The binder covers a surface of the Mucilaginibacter Holliday junction resolvase RuvX made up of a short strand, the helices around it and adjoining loops. Exposed hydrophobic side chains lie among charged ones there. The design is a 64-residue minibinder with two helices, the second of which supplies most of the contacts.

Target sequence: MTIFGISIGSSRTAVCILKDGVLLDEELHIHSFDAQWSEKKLRAIINTYKHYLHKYNVHAILVKIPPLRKHTNAITQLLKRIDTLAKEYDCQFDLITKSELKHVNNLRSTNEIIEFTRRLYPELNELFERGIDNDHRYYKKLYEAILSAHTYQEWQRFK

Starting binder sequence: MTERERIEAIIEALEALLPKVEAEVKRLSNSMGDDETFQEFLEVSKVARGIRFAILDLKRELAR

All structures and shifts in binding described here are computational predictions, unconfirmed by measurement. Every change is made in the binder, and each variant is compared with the parent sequence, the best design up to that point.

The pair R49→M and R60→K is predicted to be strongly affinity-reducing. Both sit in helix 2, where R49 forms a salt bridge with target E100 and hydrogen-bonds to the L95 backbone, while R60 hydrogen-bonds to the target's V104 backbone. M49 merely packs against target D94 and L95, and K60 against F158. New packing nearby apparently cannot replace the polar bonds, although the cost cannot be divided between the changes.

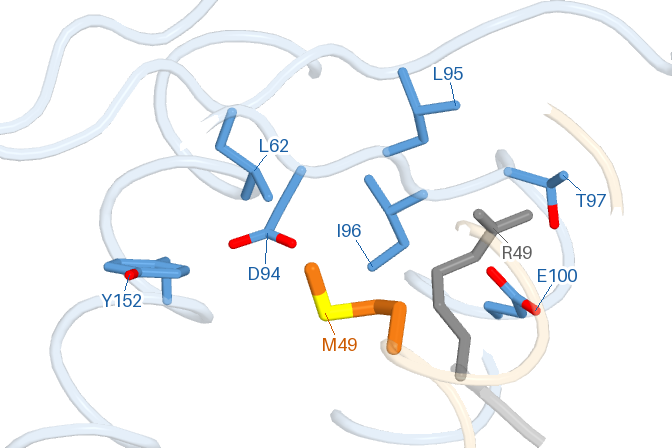
R49→M near target L95, I96 and E100, with the old side chain gray, the new one orange and target residues blue. These views use one predicted model apiece and draw its polar contacts as dashes; a bond that most other predictions lack is treated as absent in the text.

With F41→W and D57→I, both in helix 2, predicted target engagement improves. The larger W41 ring keeps the contact with target F93 and extends to L95. I57 trades a hydrogen bond to target H103 for packing against it, and binder F53 gains contact with target T151. Broader nonpolar coverage may explain the gain, but neither change is tested alone. This variant becomes the parent sequence.

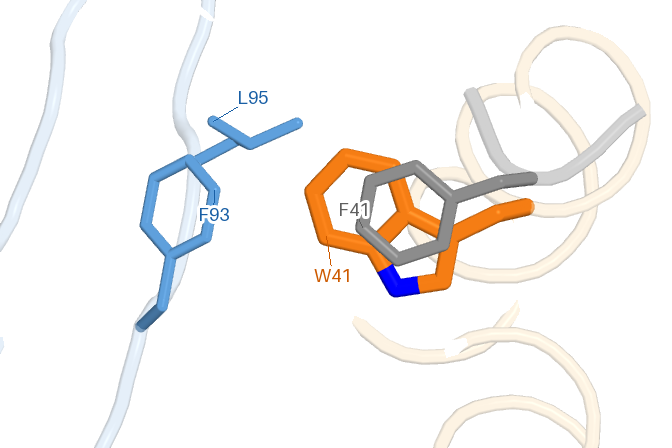
F41→W beside target F93 and L95.

The variant carrying L18→Y and K46→W behaves as a weaker binder in the model. In helix 1, Y18 lies against target W155 just as leucine does. In helix 2, W46 hydrogen-bonds to target E100, which lysine only grazes. Binder R60 gains packing on target F158 while I57 loses it on H103, and these exchanges offer no clear explanation.

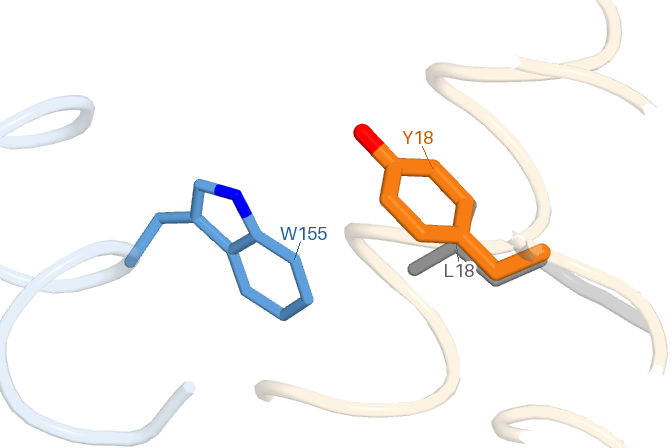
L18→Y beside target W155.

Given F38→Y and Q39→F near the start of helix 2, predicted binding stays about level. Y38 retains packing against target T76, L79 and K80 and adds a hydrogen bond to H71. F39 only brushes target L68, where glutamine has no lasting contact. The additions bring no evident benefit, and the parent sequence is kept.

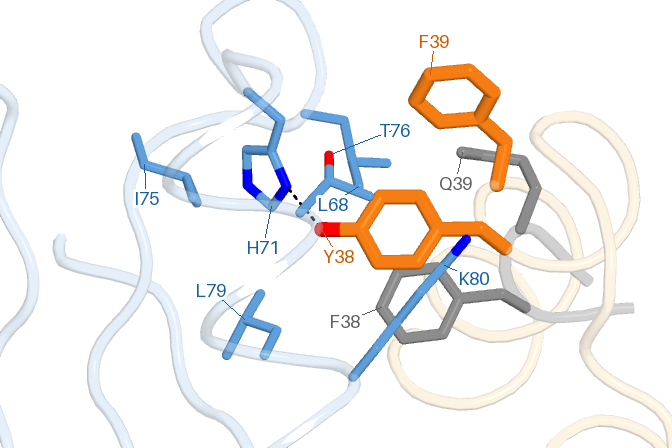
F38→Y and Q39→F near target L68, H71, T76, L79 and K80.

G33→E is computed to be roughly affinity-neutral. The position lies in the loop between the binder's helices, and neither residue holds a contact with the target, which probably leaves the added charge facing solvent.

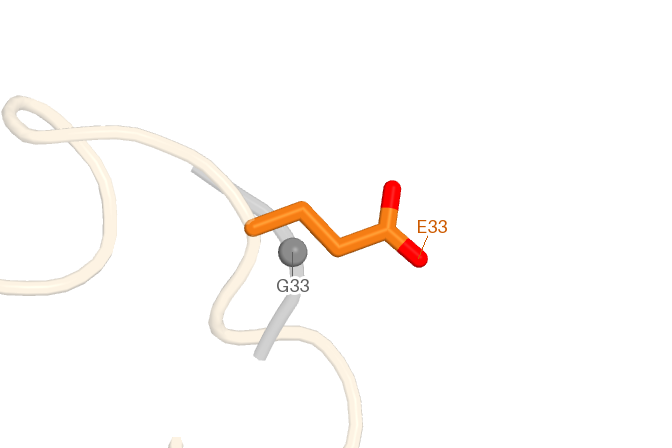
G33→E, with no target residue close enough to be drawn.

F53→S together with I57→E sharply reduces modelled target engagement. From helix 2, F53 spreads across target I96, E100, V104 and T151. Serine keeps only V104 of these, despite a new hydrogen bond to W155, and E57 scarcely reaches target H103. Polar side chains seem poorly suited to covering this partly hydrophobic patch.

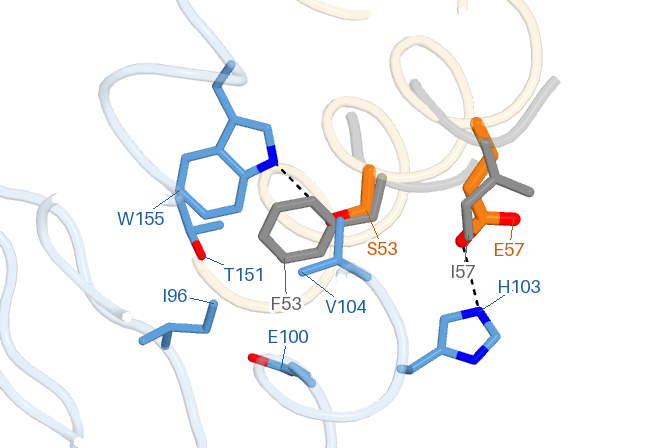
F53→S and I57→E near target I96, E100, H103, V104, T151 and W155.

Variant R52→Q is predicted to be a severely compromised binder. This helix 2 arginine pairs with target D94 and lies against W155. Glutamine preserves the tryptophan contact but, being shorter and uncharged, loses the salt bridge. As the only change, it points to that charge pair as an important anchor.

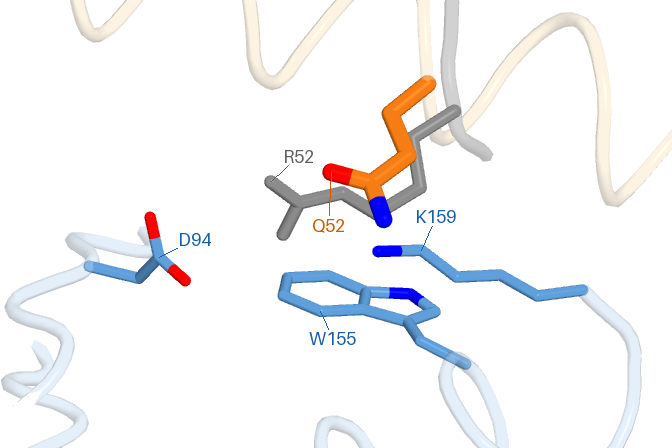
R52→Q near target D94, W155 and K159.

With S29→Q, near the end of helix 1, predicted binding rises. In the parent sequence, S29 makes only a backbone hydrogen bond with target K87, its starting bond to D83 no longer being seen. Glutamine keeps the K87 interaction and hydrogen-bonds to target D83, probably helped by its longer reach. The change joins W41 and I57 in the parent sequence.

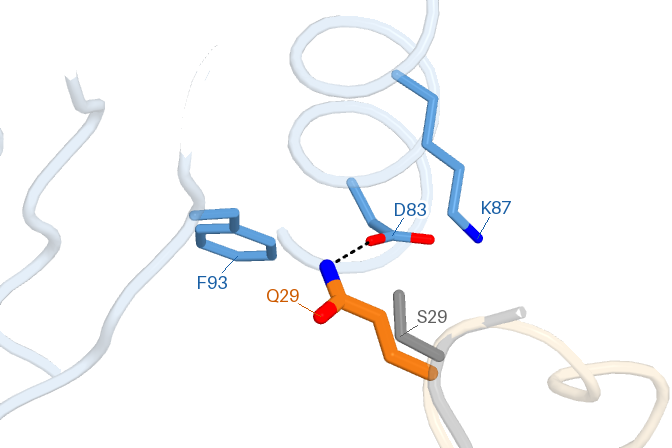
S29→Q near target D83, K87 and F93.

K46→Q registers as approximately affinity-neutral in the prediction. The helix 2 lysine makes only glancing contact with target E100, and glutamine is similarly marginal at L68 and E100, so the charge appears dispensable. Binder I57 also loses its packing on target H103 without evident cost.

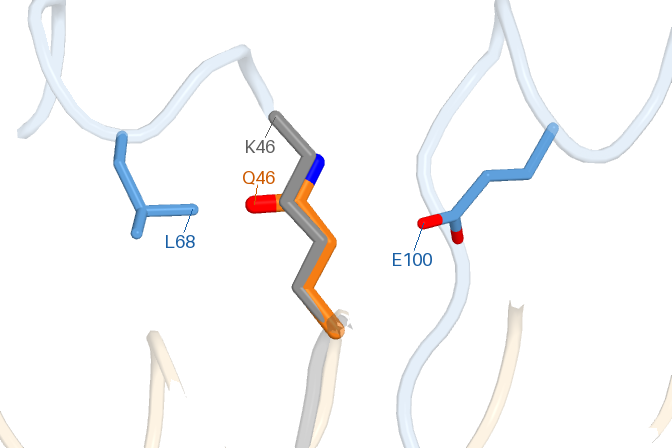
K46→Q near target L68 and E100.

Under L18→F and L56→A, computed target engagement is greatly reduced. L56, in helix 2, nests among target V104, W155 and F158, whereas alanine holds none of them. F18 loses the leucine's contact with target W155, and binder F53, I55 and I57 also shed contacts. The pair appears to loosen packing throughout this region.

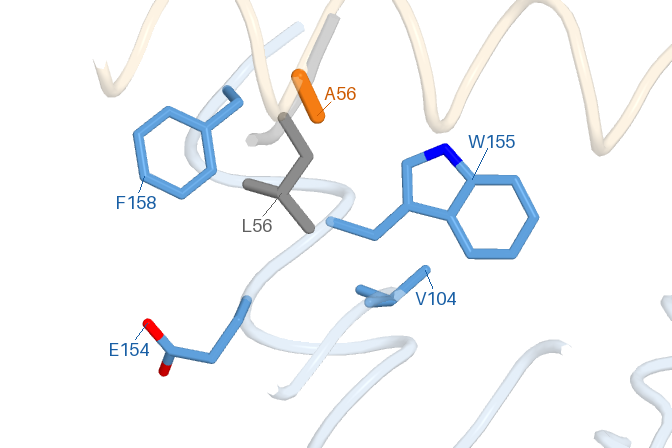
L56→A near target V104, W155 and F158.

The variant with I55→Y and L56→Y is modelled as about equivalent to the parent sequence. Y56 keeps the leucine's contacts with target V104, W155 and F158, and Y55 extends from W155 to F158. Meanwhile, binder F53 loses target T151 and K59 loses its hydrogen bond to the F158 backbone. The site seems to accommodate aromatic rings without rewarding them, and the pair is not adopted.

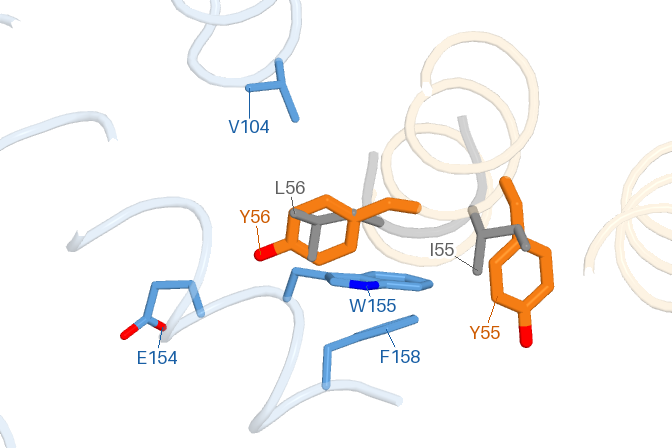
I55→Y and L56→Y near target V104, W155 and F158.

Given E43→A and R60→P, both in helix 2, predicted binding drops. A43 gives up packing against target L68, and P60 loses the hydrogen bond to the V104 backbone. Proline may also distort the end of the helix, consistent with neighbouring I57 and K59 losing interactions with target V104 and F158, respectively.

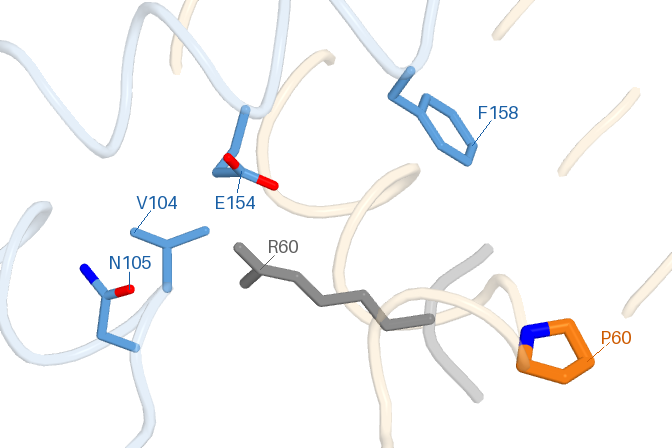
R60→P near target V104, N105 and F158.

The combination of Q29→K and R52→K is predicted to be affinity-reducing. K29 replaces the hydrogen bond to target D83 with a salt bridge and keeps the backbone bond with K87. K52 retains both the target D94 salt bridge and the W155 packing. The contacts do not explain the decline. Lysine may be an imperfect substitute for arginine's flat guanidinium group, but either change could be responsible.

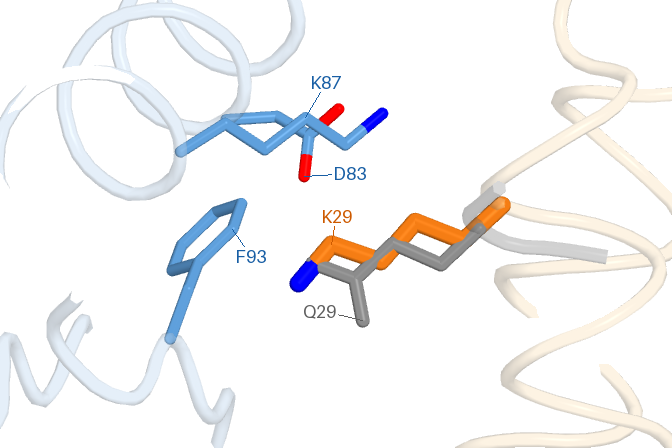
Q29→K near target D83, K87 and F93.

With N30→D and S31→G at the end of helix 1, modelled target engagement is comparable to that of the parent sequence. N30 just skims target K87, and aspartate forms no stable pair with it. Position 31 stays off the target with either residue, so little is at stake.

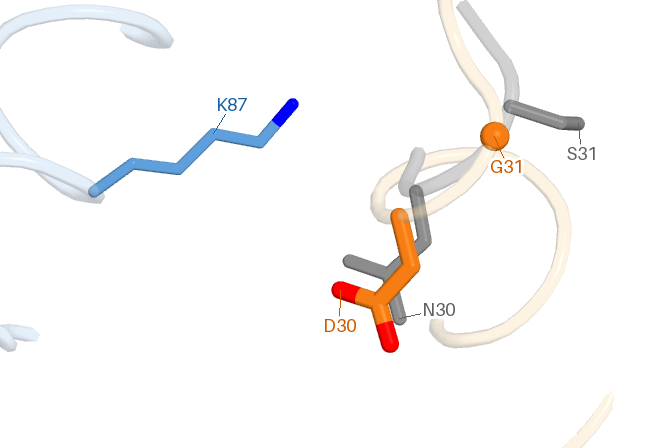
N30→D and S31→G near target K87.

The variant bearing F53→M and K59→Q is computed to be a much weaker binder. Methionine reaches target E100 and V104 but loses I96 and T151. Q59, late in helix 2, still rests on target F158 but lacks lysine's hydrogen bond to its backbone. A flexible chain may cover the patch less well than a ring, although position 53 is again not changed alone.

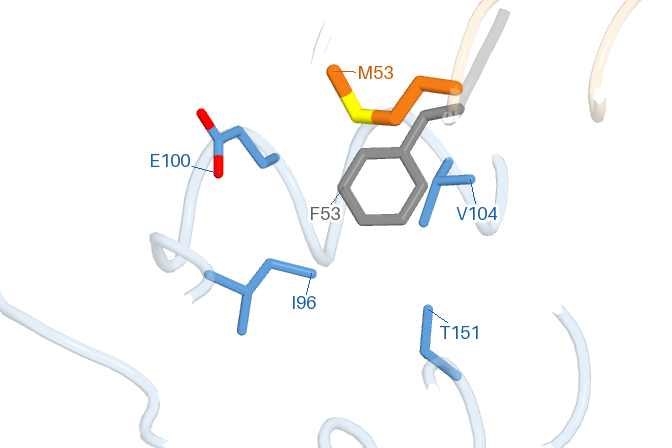
F53→M near target I96, E100, V104 and T151.

With I55→A, predicted binding holds roughly steady. Alanine gives up the isoleucine's packing against target W155. That contact appears secondary, perhaps because binder L18, R52 and L56 also cover the tryptophan.

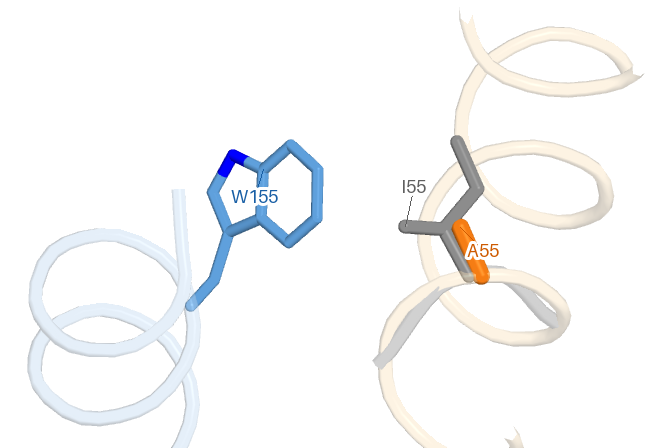
I55→A beside target W155.

E43→A on its own is predicted to be essentially affinity-neutral, even though packing against target L68 disappears. This suggests that the proline at binder position 60 accounts for the decline seen when the two are combined.

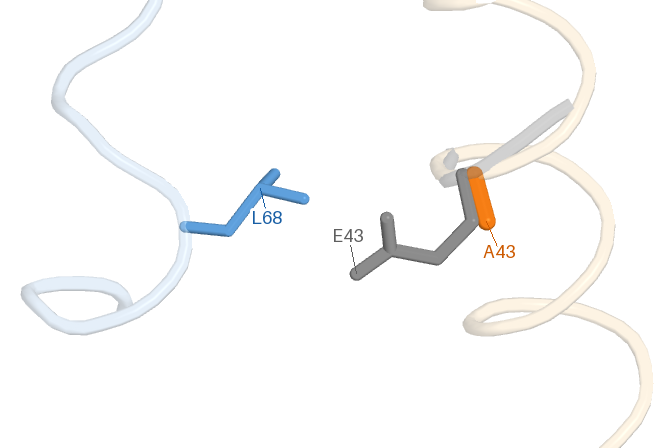
E43→A beside target L68.

R52→Y with R60→M greatly reduces predicted target engagement. The model cannot place this variant reliably on the target, so its new contacts are unknown. Tyrosine has no positive charge to offer target D94, and methionine cannot donate a side-chain hydrogen bond to the V104 backbone. The result is consistent with the earlier losses at these positions.

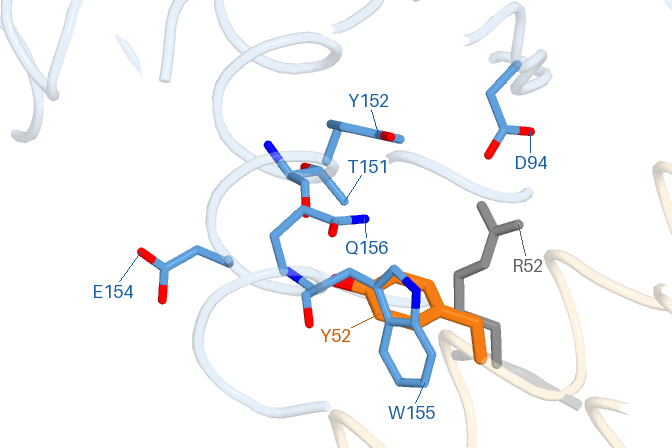
R52→Y near target D94, Y152 and W155, with the variant laid onto the earlier design's pose.

Variant L56→G behaves as a far poorer binder in the model. Its contacts with target V104, W155 and F158 vanish, and binder I57 loses target H103. Glycine may also weaken the helix, but the similar result for the variant containing A56 and the tolerance of Y56 suggest that hydrophobic bulk matters here.

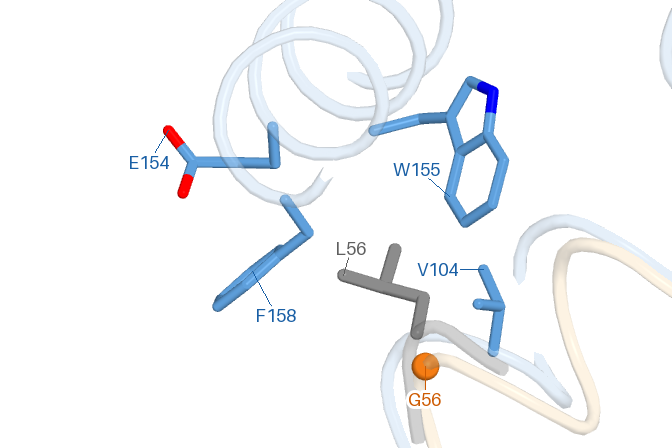
L56→G near target V104, W155 and F158.

The best design overall carries S29→Q, F41→W and D57→I. It is predicted to bind better than the starting design, and its interface is modelled with confidence.

Final binder sequence: MTERERIEAIIEALEALLPKVEAEVKRLQNSMGDDETFQEWLEVSKVARGIRFAILILKRELAR

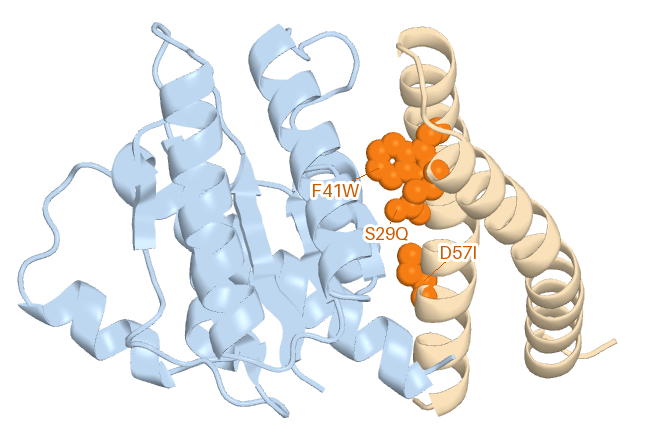
The final complex, with the target pale blue, the binder pale orange and side chains that differ from the start shown as orange spheres.

The predictions favor a binder whose second helix combines charged anchors with broad hydrophobic packing. Single changes give the clearest support for arginine at binder position 52, facing target D94; a bulky side chain such as leucine at 56, among target V104, W155 and F158; and glutamine at 29, reaching target D83. Paired changes support arginine at 49 for target E100 and the L95 backbone, arginine at 60 for the V104 backbone, and phenylalanine at 53 over target I96, V104 and T151. They also favor W41 against target F93 and L95 together with I57 against H103 and V104.

Binder positions 30, 31, 33, 43, 46 and 55 accept at least some substitutions with little predicted effect, and extra contacts around 38 and 39 bring no gain. The predictions argue against removing the charge at 52, shrinking 56, giving up the ring at 53, replacing the arginines at 49 and 60, or placing proline late in helix 2.